The target, an amino acid-binding protein or one domain of it: MNIESITKVTQDIVLEGNKPAKEVAQTIGKPYSTLLREINPFDDNAKLGAGTLMDILKATNEVRPLEYIAQCIGYTLKPRVN

The starting antibody Fv: VH: QVQLQESGPGLVKPSETLSLTCTVSGFSMELSDLHWVRQAPGKGLEWLGVINDEGQTRYNTPFTSRLTISVDTSKNQFSLKLSSVTAADTAVYYCARNYGSTEFHWGQGTLVTVSS VL: EIVLTQSPDFQSVTPKEKVTITCRASQSVFKSLHWYQQKPDQSPKLLIKHASELLSGIPSRFSGSGSGTDFTLTINSLEAEDAATYYCQQDSTMRYTFGQGTKLEIK

Computed backbone of the complex, before any changes:
């Protein structure tokens, strides 16, 4: 599993998503500049934590980073039946 | 209205350094990734490398010893230097930019010929 | 390095027929695979992002599919204006690569 790739996919959903990236930052309770550093695939000093990733997935309703992780370990995602 | 324009010499002698500048306008430098891509005549696209607005780089593996990409945000410019060129480096060189997106905005390209 | 191998290298096609172009990655790129069209003397044009997402303004006869290592670009009813060279491109990391290209010509 490539950490740069996880960060890249996560950056994509924050920046390309239907919600402005500043709104994503507000929703997850992080300063905008902090969010940008944590999702920067170039930045060796900032790391995307599992908690932040979960908050981003909930705020954007996007699952691509989680789907990426699942595929890397041989699994696929199924939505919960409710 | 993002615009990118390549500039530099169209002819470079073998063993010398190919140097190009890309001038950009109509965009914020924040979250900009700035790329060089080349295409030899009749051949495919070849990605050379990328630089972000903070100066962090990634290079295509075969070019790591010969390629330097740099950015000058005060001039809205980024540049390419490719050392020790040969005829194999003859190509159209494109600069390109993406901003929070997978879609590149491309320059029009400039042909550089490596010849004695 | 992630190598993208396209097939075929070249295809001569009758108008209105279906065209299929494949791209195989040397390791998984997940859905970070994009398709470009390039006509002579023009910069490349993005058609499809993230394997299957058609960009605004691209005709619906273009479609893409796949995930992981095997990807397909389909043109369901070829038109004369579709004569071009097509490239797959991956950005699963910050080291991008392009496939070698597939040239389509009209018979």
């Amino acid at each position: 599993m490539n950490i740069e790739s996880i960060t890249k996919v996560t950056q994509d959903i924050v920046l390309e998503g239907n919600k402005p990236a500043k709104e994503v930052a507000q929703t997850i309770g992080k300063p905008y500049s902090t969010l940008l550093r944590e999702i920067n695939p170039f930045d060796d000093n900032a790391k995307l934590g599992a908690g932040t990733l979960m908050d981003i997935l909930k705020a954007t309703n996007e699952v691509r980073p989680l789907e990426y992780i699942a595929q890397c370990i041989g699994y696929t995602l199924k939505p919960r039946v409710n | 209205q993002v615009q990118l324009q390549e500039s530099g010499p169209g002819l470079v002698k073998p063993s010398e350094t190919l140097s190009l500048t890309c001038t950009v306008s109509g965009f914020s430098m924040e979250l900009s990734d700035l790329h060089w891509v080349r295409q030899a005549p009749g051949k495919g696209l070849e990605w050379l490398g990328v630089i972000n607005d903070e100066g962090q780089t990634r290079y295509n593996t075969p070019f790591t010893s010969r390629l330097t990409i740099s950015v000058d945000t005060s001039k809205n410019q980024f540049s390419l230097k490719l050392s020790s060129v040969t005829a194999a480096d003859t190509a159209v060189y494109y600069c390109a930019r993406n901003y929070g997106s997978t879609e590149f905005h491309w320059g029009q390209g400039t042909l550089v010929t490596v010849s004695s | 390095e992630i190598v993208l191998t396209q097939s075929p290298d070249f295809q001569s096609v009758t108008p209105k027929e279906k065209v299929t172009i494949t791209c195989r990655a040397s390791q998984s790129v997940f859905k970070s695979l994009h398709w470009y069209q390039q006509k002579p003397d023009q910069s490349p044009k993005l058609l499809i992002k993230h394997a299957s997402e058609l960009l605004s303004g691209i005709p619906s006869r273009f479609s893409g599919s796949g995930s992981g290592t095997d990807f397909t670009l389909t043109i369901n009813s070829l038109e004369a204006e579709d004569a071009a060279t097509y490239y797959c491109q991956q950005d699963s990391t910050m080291r991008y690569t392009f496939g070698q290209g597939t040239k389509l010509e009209i018979k």

The site is largely helical and rich in acidic residues, including Glu4, Asp12, Glu16 and Glu67, with Lys8 and Arg64 supplying positive charge. A target loop from Asn40 to Asp44 presents the aromatic ring of Phe42, which the binder meets with CDR-H2 and CDR-L3.

All structures and binding effects described here come from computation, and none has been measured. Binder residues are marked heavy or light, and unmarked residues belong to the target. Numbering is sequential along each chain. Each round is compared with the parent, the best design so far.

## Round 1: heavy 52, light 30 and 94

The swaps are heavy N52V, light F30M and light M94D. Heavy Asn52 rests against Phe42, and light Phe30 against Val9, Arg64, Glu67, Tyr68 and Gln71. Light Met94 contacts Glu4, Lys8, Pro41 and Phe42, with a backbone hydrogen bond to Glu4.

The combination is predicted to be severely damaging. No reliable binding pose emerges. An aspartate beside Glu4 may be repelled, but the three effects cannot be separated.

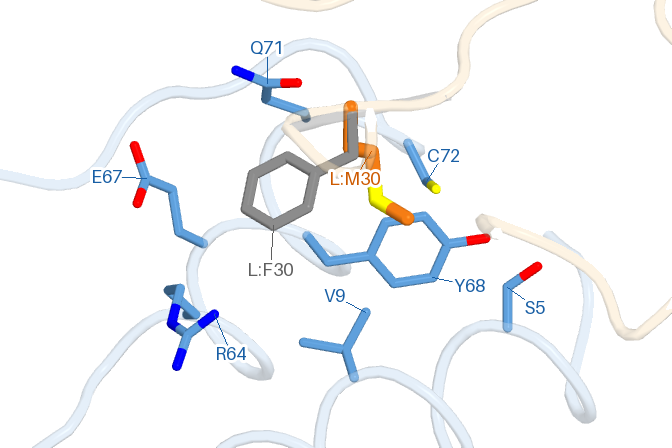
Light F30M overlaid on the parent's pose, with the old side chain gray, the new one orange, and target residues including Arg64, Tyr68 and Gln71 blue. Throughout, dashed lines are the polar contacts of just the one model drawn; some don't hold up in repeat predictions, and the text doesn't count them.

## Round 2: heavy 58, light 30 and 96

Heavy R58K comes with light F30Y and Y96P. Heavy Arg58 forms a salt bridge with Glu4 and leans on Phe42, light Phe30 covers the patch around Tyr68, and light Tyr96 grazes Lys8.

The set is predicted to be tolerated, without gain, so the parent stays. Heavy Lys58 keeps Phe42 but pairs with Asp44, light Tyr30 hydrogen-bonds to Glu67 over a smaller patch, and light Pro96 makes no lasting contact. Heavy Tyr99 gains Leu15, while bonds from heavy Thr102 to Glu16 and light Lys31 to Glu67 disappear. Gains and losses may cancel.

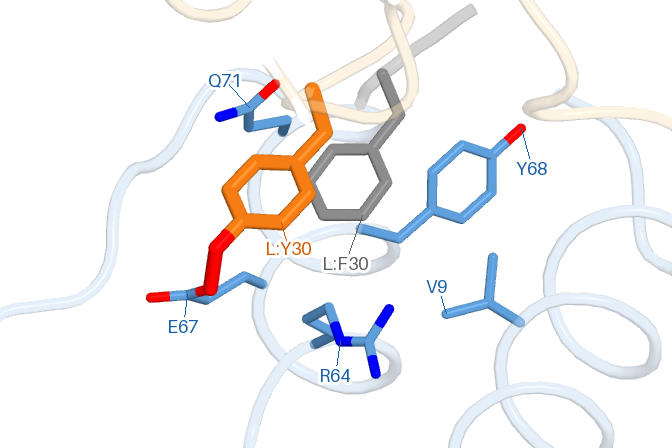
Light F30Y beside target Glu67, Tyr68 and Gln71.

## Round 3: heavy 52 and light 96

Heavy N52S shortens a side chain lying against Phe42, and light Y96D puts an acid where tyrosine brushes Lys8.

The modelled interface deteriorates sharply, leaving no dependable pose. Lost packing at Phe42 or lost aromatic support within the antibody could be responsible.

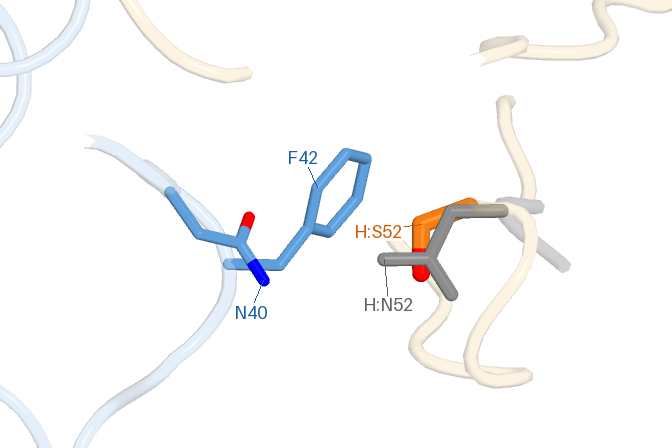
Heavy N52S overlaid on the parent's pose, with target Asn40 and Phe42.

## Round 4: heavy 31, light 93 and 94

Heavy L31W enlarges a residue touching Leu36. Light T93S changes one that skims Asn2, Glu4 and Ser5, and light M94S shortens the methionine between Glu4 and Phe42.

The result is computed to be neutral, and the swaps are not kept. Heavy Trp31 spreads over Ser33, Leu36 and Arg37, and light Ser93 grazes Glu4. Light Ser94 retains the backbone bond and the Phe42 contact, adding a hydrogen bond to Glu4. Methionine therefore seems replaceable, at least in this company.

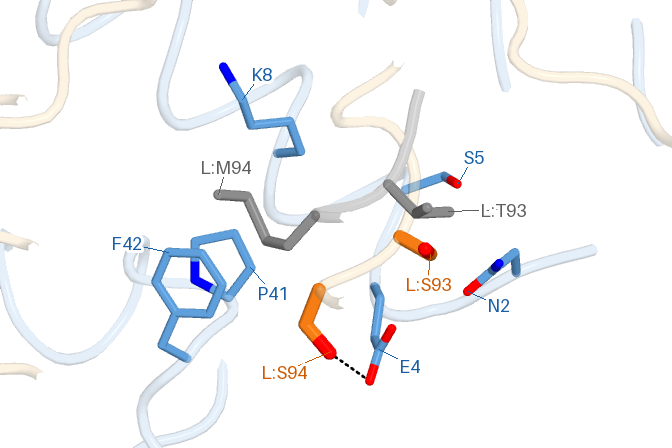
Light M94S and T93S near target Glu4, Lys8 and Phe42.

## Round 5: light 31

Light K31Y alone removes the lysine that pairs with Glu67.

The modelled interface is about as good as before, and the parent stands. Light Tyr31 lies against Arg64, and this packing may repay the lost salt bridge.

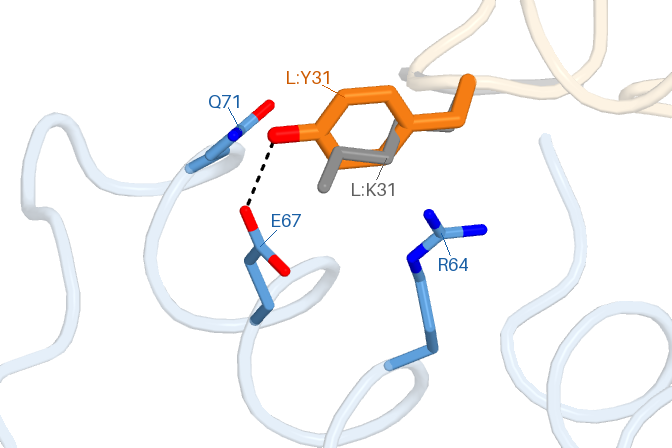
Light K31Y with target Arg64, Glu67 and Gln71.

## Round 6: heavy 58 and 102, light 31

Heavy R58K and light K31Y return alongside heavy T102R. In the parent, heavy Arg58 engages Glu4 and Phe42, light Lys31 pairs with Glu67, and heavy Thr102 has a backbone hydrogen bond to Glu16.

This combination is computed to be favorable and becomes the parent. Heavy Lys58 bridges to Asp44 while staying on Phe42, and heavy Tyr99 gains Leu15. Heavy Arg102 only brushes Leu15 and Glu16, as light Tyr31 does Glu67 and Gln71. The arginine is the one swap not seen earlier and might suit the acidic surface, but its effect is not isolated.

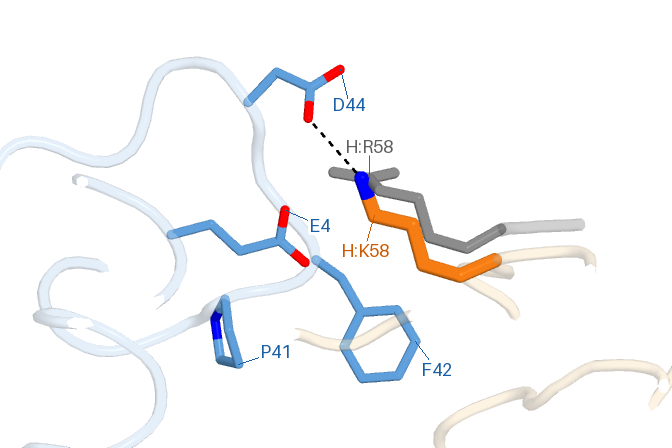
Heavy R58K among target Glu4, Phe42 and Asp44.

## Round 7: heavy 54

Heavy E54L replaces a glutamate in glancing contact with Asn40.

The swap is predicted to be advantageous and is carried forward. Leucine touches Asn40 just as lightly, while elsewhere light Asp91 settles against Lys8. Local contacts do not explain the gain; shedding negative charge near an acidic target loop is one possibility.

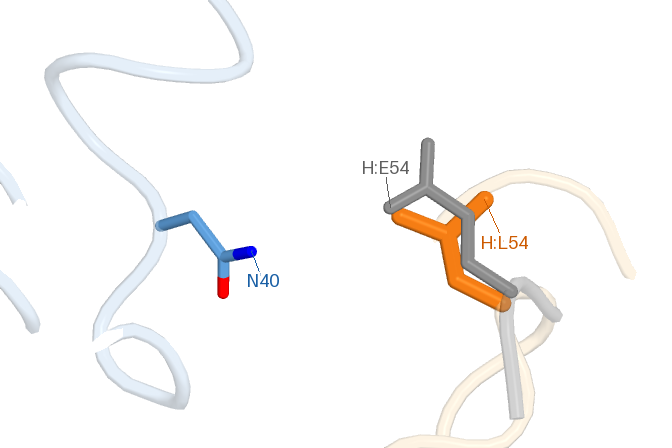
Heavy E54L next to target Asn40.

## Round 8: heavy 52 and 102

Heavy N52V changes the asparagine against Phe42, and heavy R102Q the arginine skimming Leu15 and Glu16.

The pair is computed to be strongly unfavorable, and the binder cannot be placed with confidence. Suspicion falls on heavy position 52, also altered in rounds 1 and 3, though never alone.

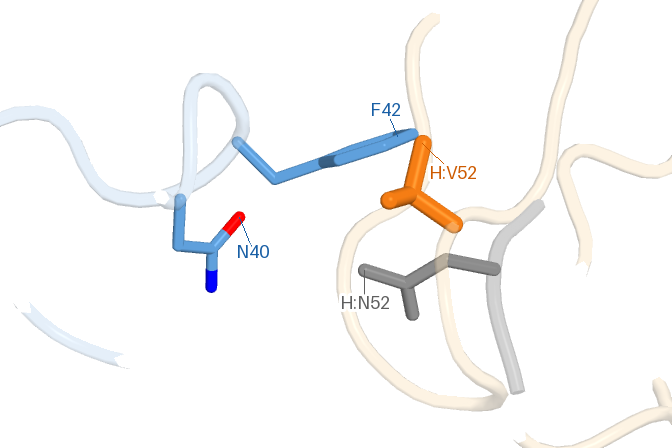
Heavy N52V superimposed on the parent's pose near target Asn40 and Phe42.

## Round 9: heavy 33 and 102

Heavy D33G and R102G remove two side chains. Heavy Asp33 sits against Phe42, while heavy Arg102 has only marginal contact with Leu15 and Glu16.

The modelled interface improves, and both glycines enter the parent. Neither touches the target consistently, so new contacts offer no explanation. Removing a carboxylate from beside a hydrophobic ring may help, as may added loop freedom, but neither swap can be credited alone.

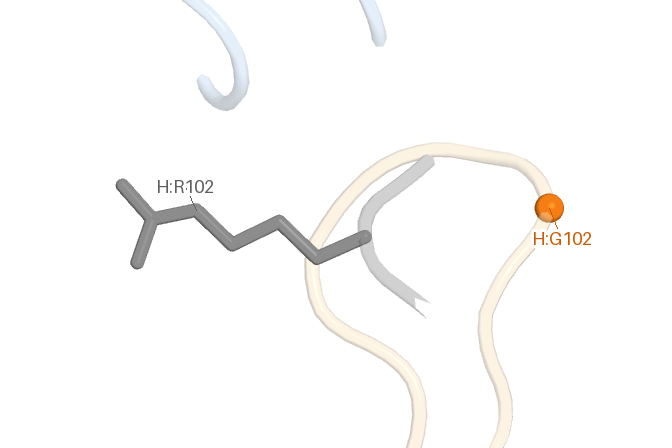
Heavy R102G, with the old binder overlaid on the new pose and no target residue near enough to draw.

## Round 10: heavy 56

Heavy Q56I replaces a glutamine that hydrogen-bonds to Asn40 and lies along Phe42.

This single swap is predicted to be highly damaging, with no credible pose remaining. Isoleucine has no amide to offer Asn40 and branches close to the backbone, so the position probably needs glutamine's polar tip, its reach, or both.

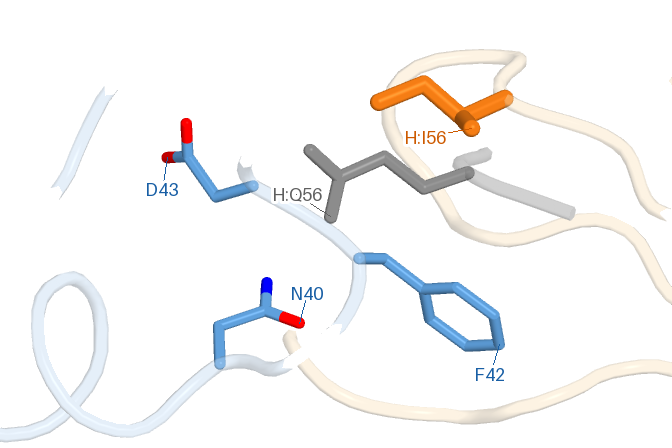
Heavy Q56I with target Asn40, Phe42 and Asp43.

## Round 11: heavy 50 and 51, light 94

The swaps are heavy V50G, heavy I51D and light M94F. Heavy Val50 and light Met94 both press on Phe42, which heavy Ile51 hardly reaches.

Together they are computed to be very unfavorable, and no trustworthy complex results. Glycine could leave a cavity, aspartate could disturb the fold, and phenylalanine could crowd the target loop.

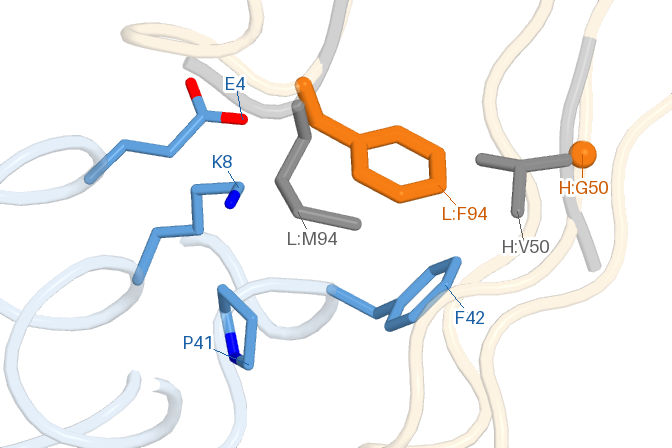
Light M94F and heavy V50G overlaid on the parent's pose, with target Glu4, Lys8, Pro41 and Phe42.

## Round 12: heavy 56 and light 94

Heavy Q56V and light M94V put valine in place of two neighbours of Phe42, which also bond to Asn40 and Glu4 respectively.

The modelled interface deteriorates greatly, and the pose becomes uncertain. Given round 10, losing heavy Gln56 may be explanation enough, leaving the effect of light Val94 unknown.

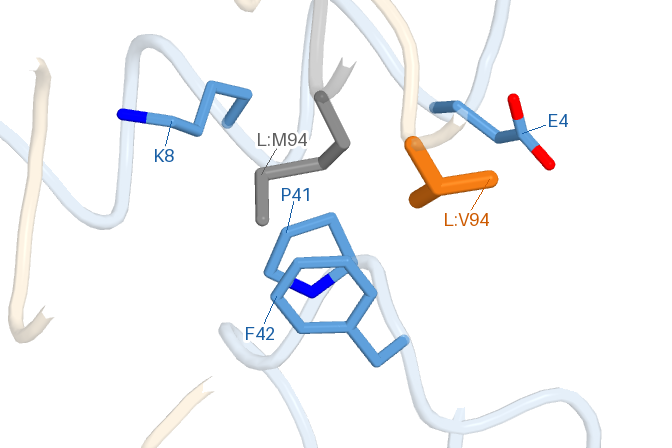
Light M94V beside target Glu4, Pro41 and Phe42.

## Round 13: heavy 52 and 100, light 94

Heavy N52D and light M94Q alter residues against Phe42. Heavy G100I adds bulk where glycine skirts Asp12, Leu15 and Glu16.

The trio is predicted to be severely damaging and yields no convincing pose. A new acid near Phe42 or crowding in CDR-H3 could contribute, as could the loss of methionine.

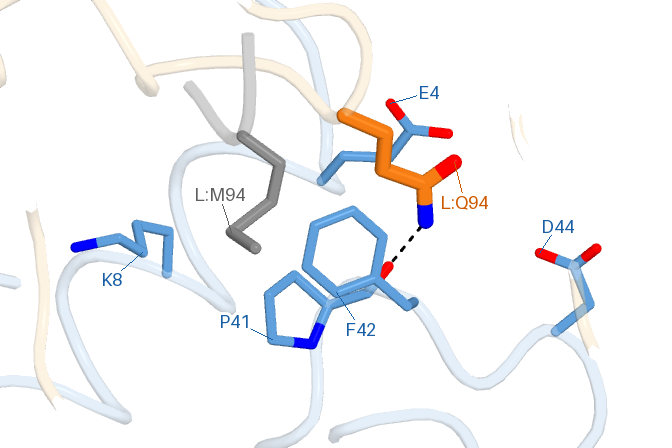
Light M94Q with target Glu4, Lys8, Phe42 and Asp44.

## Round 14: heavy 100 and 101, light 96

Heavy G100Y and S101G accompany light Y96V. Heavy Gly100 lies close to Asp12, Leu15 and Glu16, and light Tyr96 grazes Lys8. Heavy Ser101 rests on Asp12 and holds Glu16 through backbone and side-chain hydrogen bonds.

The set is computed to be strongly unfavorable. Heavy Tyr100 reaches Gln11, Leu15 and Phe42, but heavy Gly101 loses the bonds to Glu16 and light Val96 has no stable contact. Although light Lys49 picks up Glu16, links to Tyr32, Asp44 and Arg64 vanish, suggesting that the binder shifts.

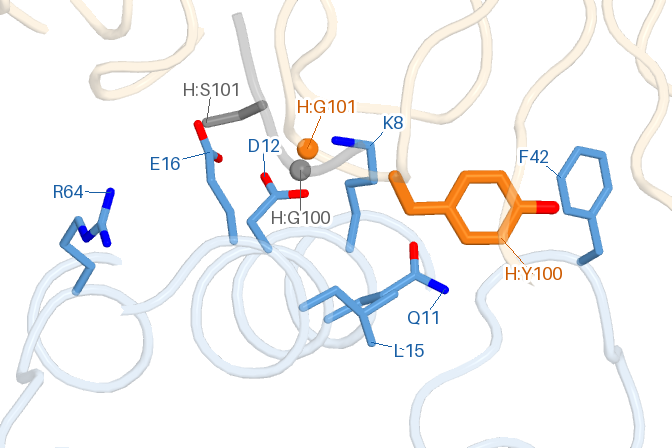
Heavy S101G and G100Y facing target Asp12, Leu15, Glu16 and Phe42.

## Round 15: light 29

Light V29T changes a residue with no persistent target contact.

It is predicted to be tolerated but brings no advantage and is not retained. Threonine also stays clear of the target, and its similar shape may explain the indifference, although light Met94 loses its backbone bond to Glu4.

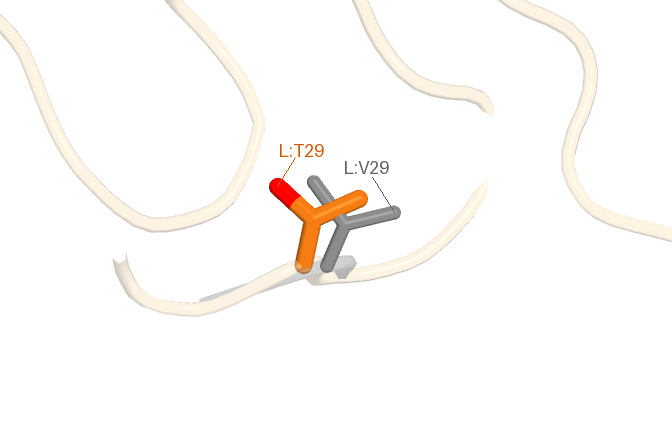
Light V29T, with no target residue close enough to show.

## Round 16: heavy 100 and light 92

Heavy G100E replaces the glycine near Asp12, Leu15 and Glu16. Light S92T changes a serine with a backbone hydrogen bond to Ser5.

The modelled interface deteriorates, and the parent remains. Light Thr92 preserves that bond, heavy Glu100 presses against Glu16, and light Met94 loses its packing with Glu4. Charge repulsion is plausible, but isoleucine and tyrosine at heavy 100 also appear in poorer designs, so limited room may be the shared problem.

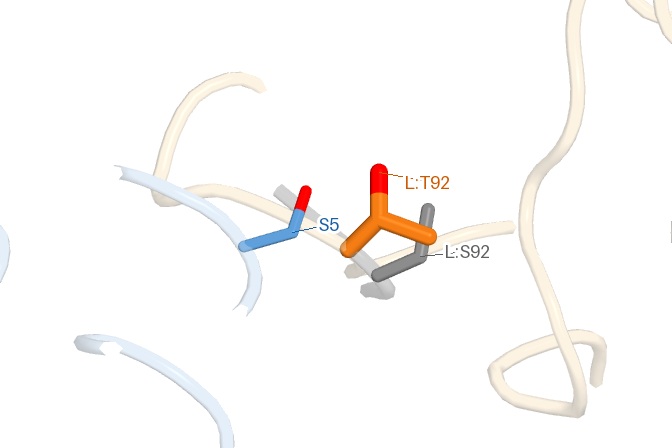
Light S92T beside target Ser5.

## What the target wants

The best design overall comes from round 9: VH: QVQLQESGPGLVKPSETLSLTCTVSGFSMELSGLHWVRQAPGKGLEWLGVINDLGQTKYNTPFTSRLTISVDTSKNQFSLKLSSVTAADTAVYYCARNYGSGEFHWGQGTLVTVSS VL: EIVLTQSPDFQSVTPKEKVTITCRASQSVFYSLHWYQQKPDQSPKLLIKHASELLSGIPSRFSGSGSGTDFTLTINSLEAEDAATYYCQQDSTMRYTFGQGTKLEIK

It carries heavy D33G, E54L, R58K and T102G with light K31Y. It is computed to be far more favorable than the start, with moderate confidence in the modelled interface.

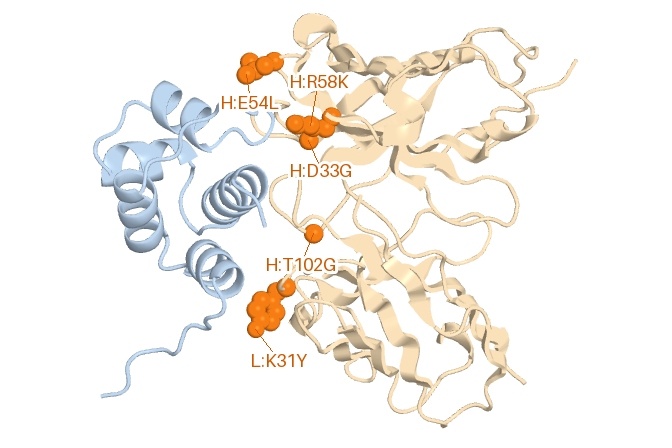
The whole final complex, with the target pale blue, the binder pale orange, and side chains that differ from the start as orange spheres.

The predictions favor surrounding Phe42 with heavy Val50, Asn52, Gln56 and Lys58 and light Met94. The clearest preference is for a long, polar side chain at heavy 56 to bond with Asn40. Combined swaps suggest keeping a small hydrophobe at heavy 50, a neutral amide at heavy 52, and methionine or perhaps serine at light 94. Heavy 58 suits a positive charge, and in the final model its lysine pairs with both Glu4 and Asp44.

Along the helices, the models favor a small hydrogen-bonding residue at heavy 101 for Glu16, an acid at light 91 for Lys8, and aromatic rings at heavy 99 for Leu15 and light 30 for Tyr68. They argue against branched hydrophobes at heavy 56 and glutamate at heavy 54 and, more tentatively, against bulk at heavy 100 and acidic side chains beside Phe42.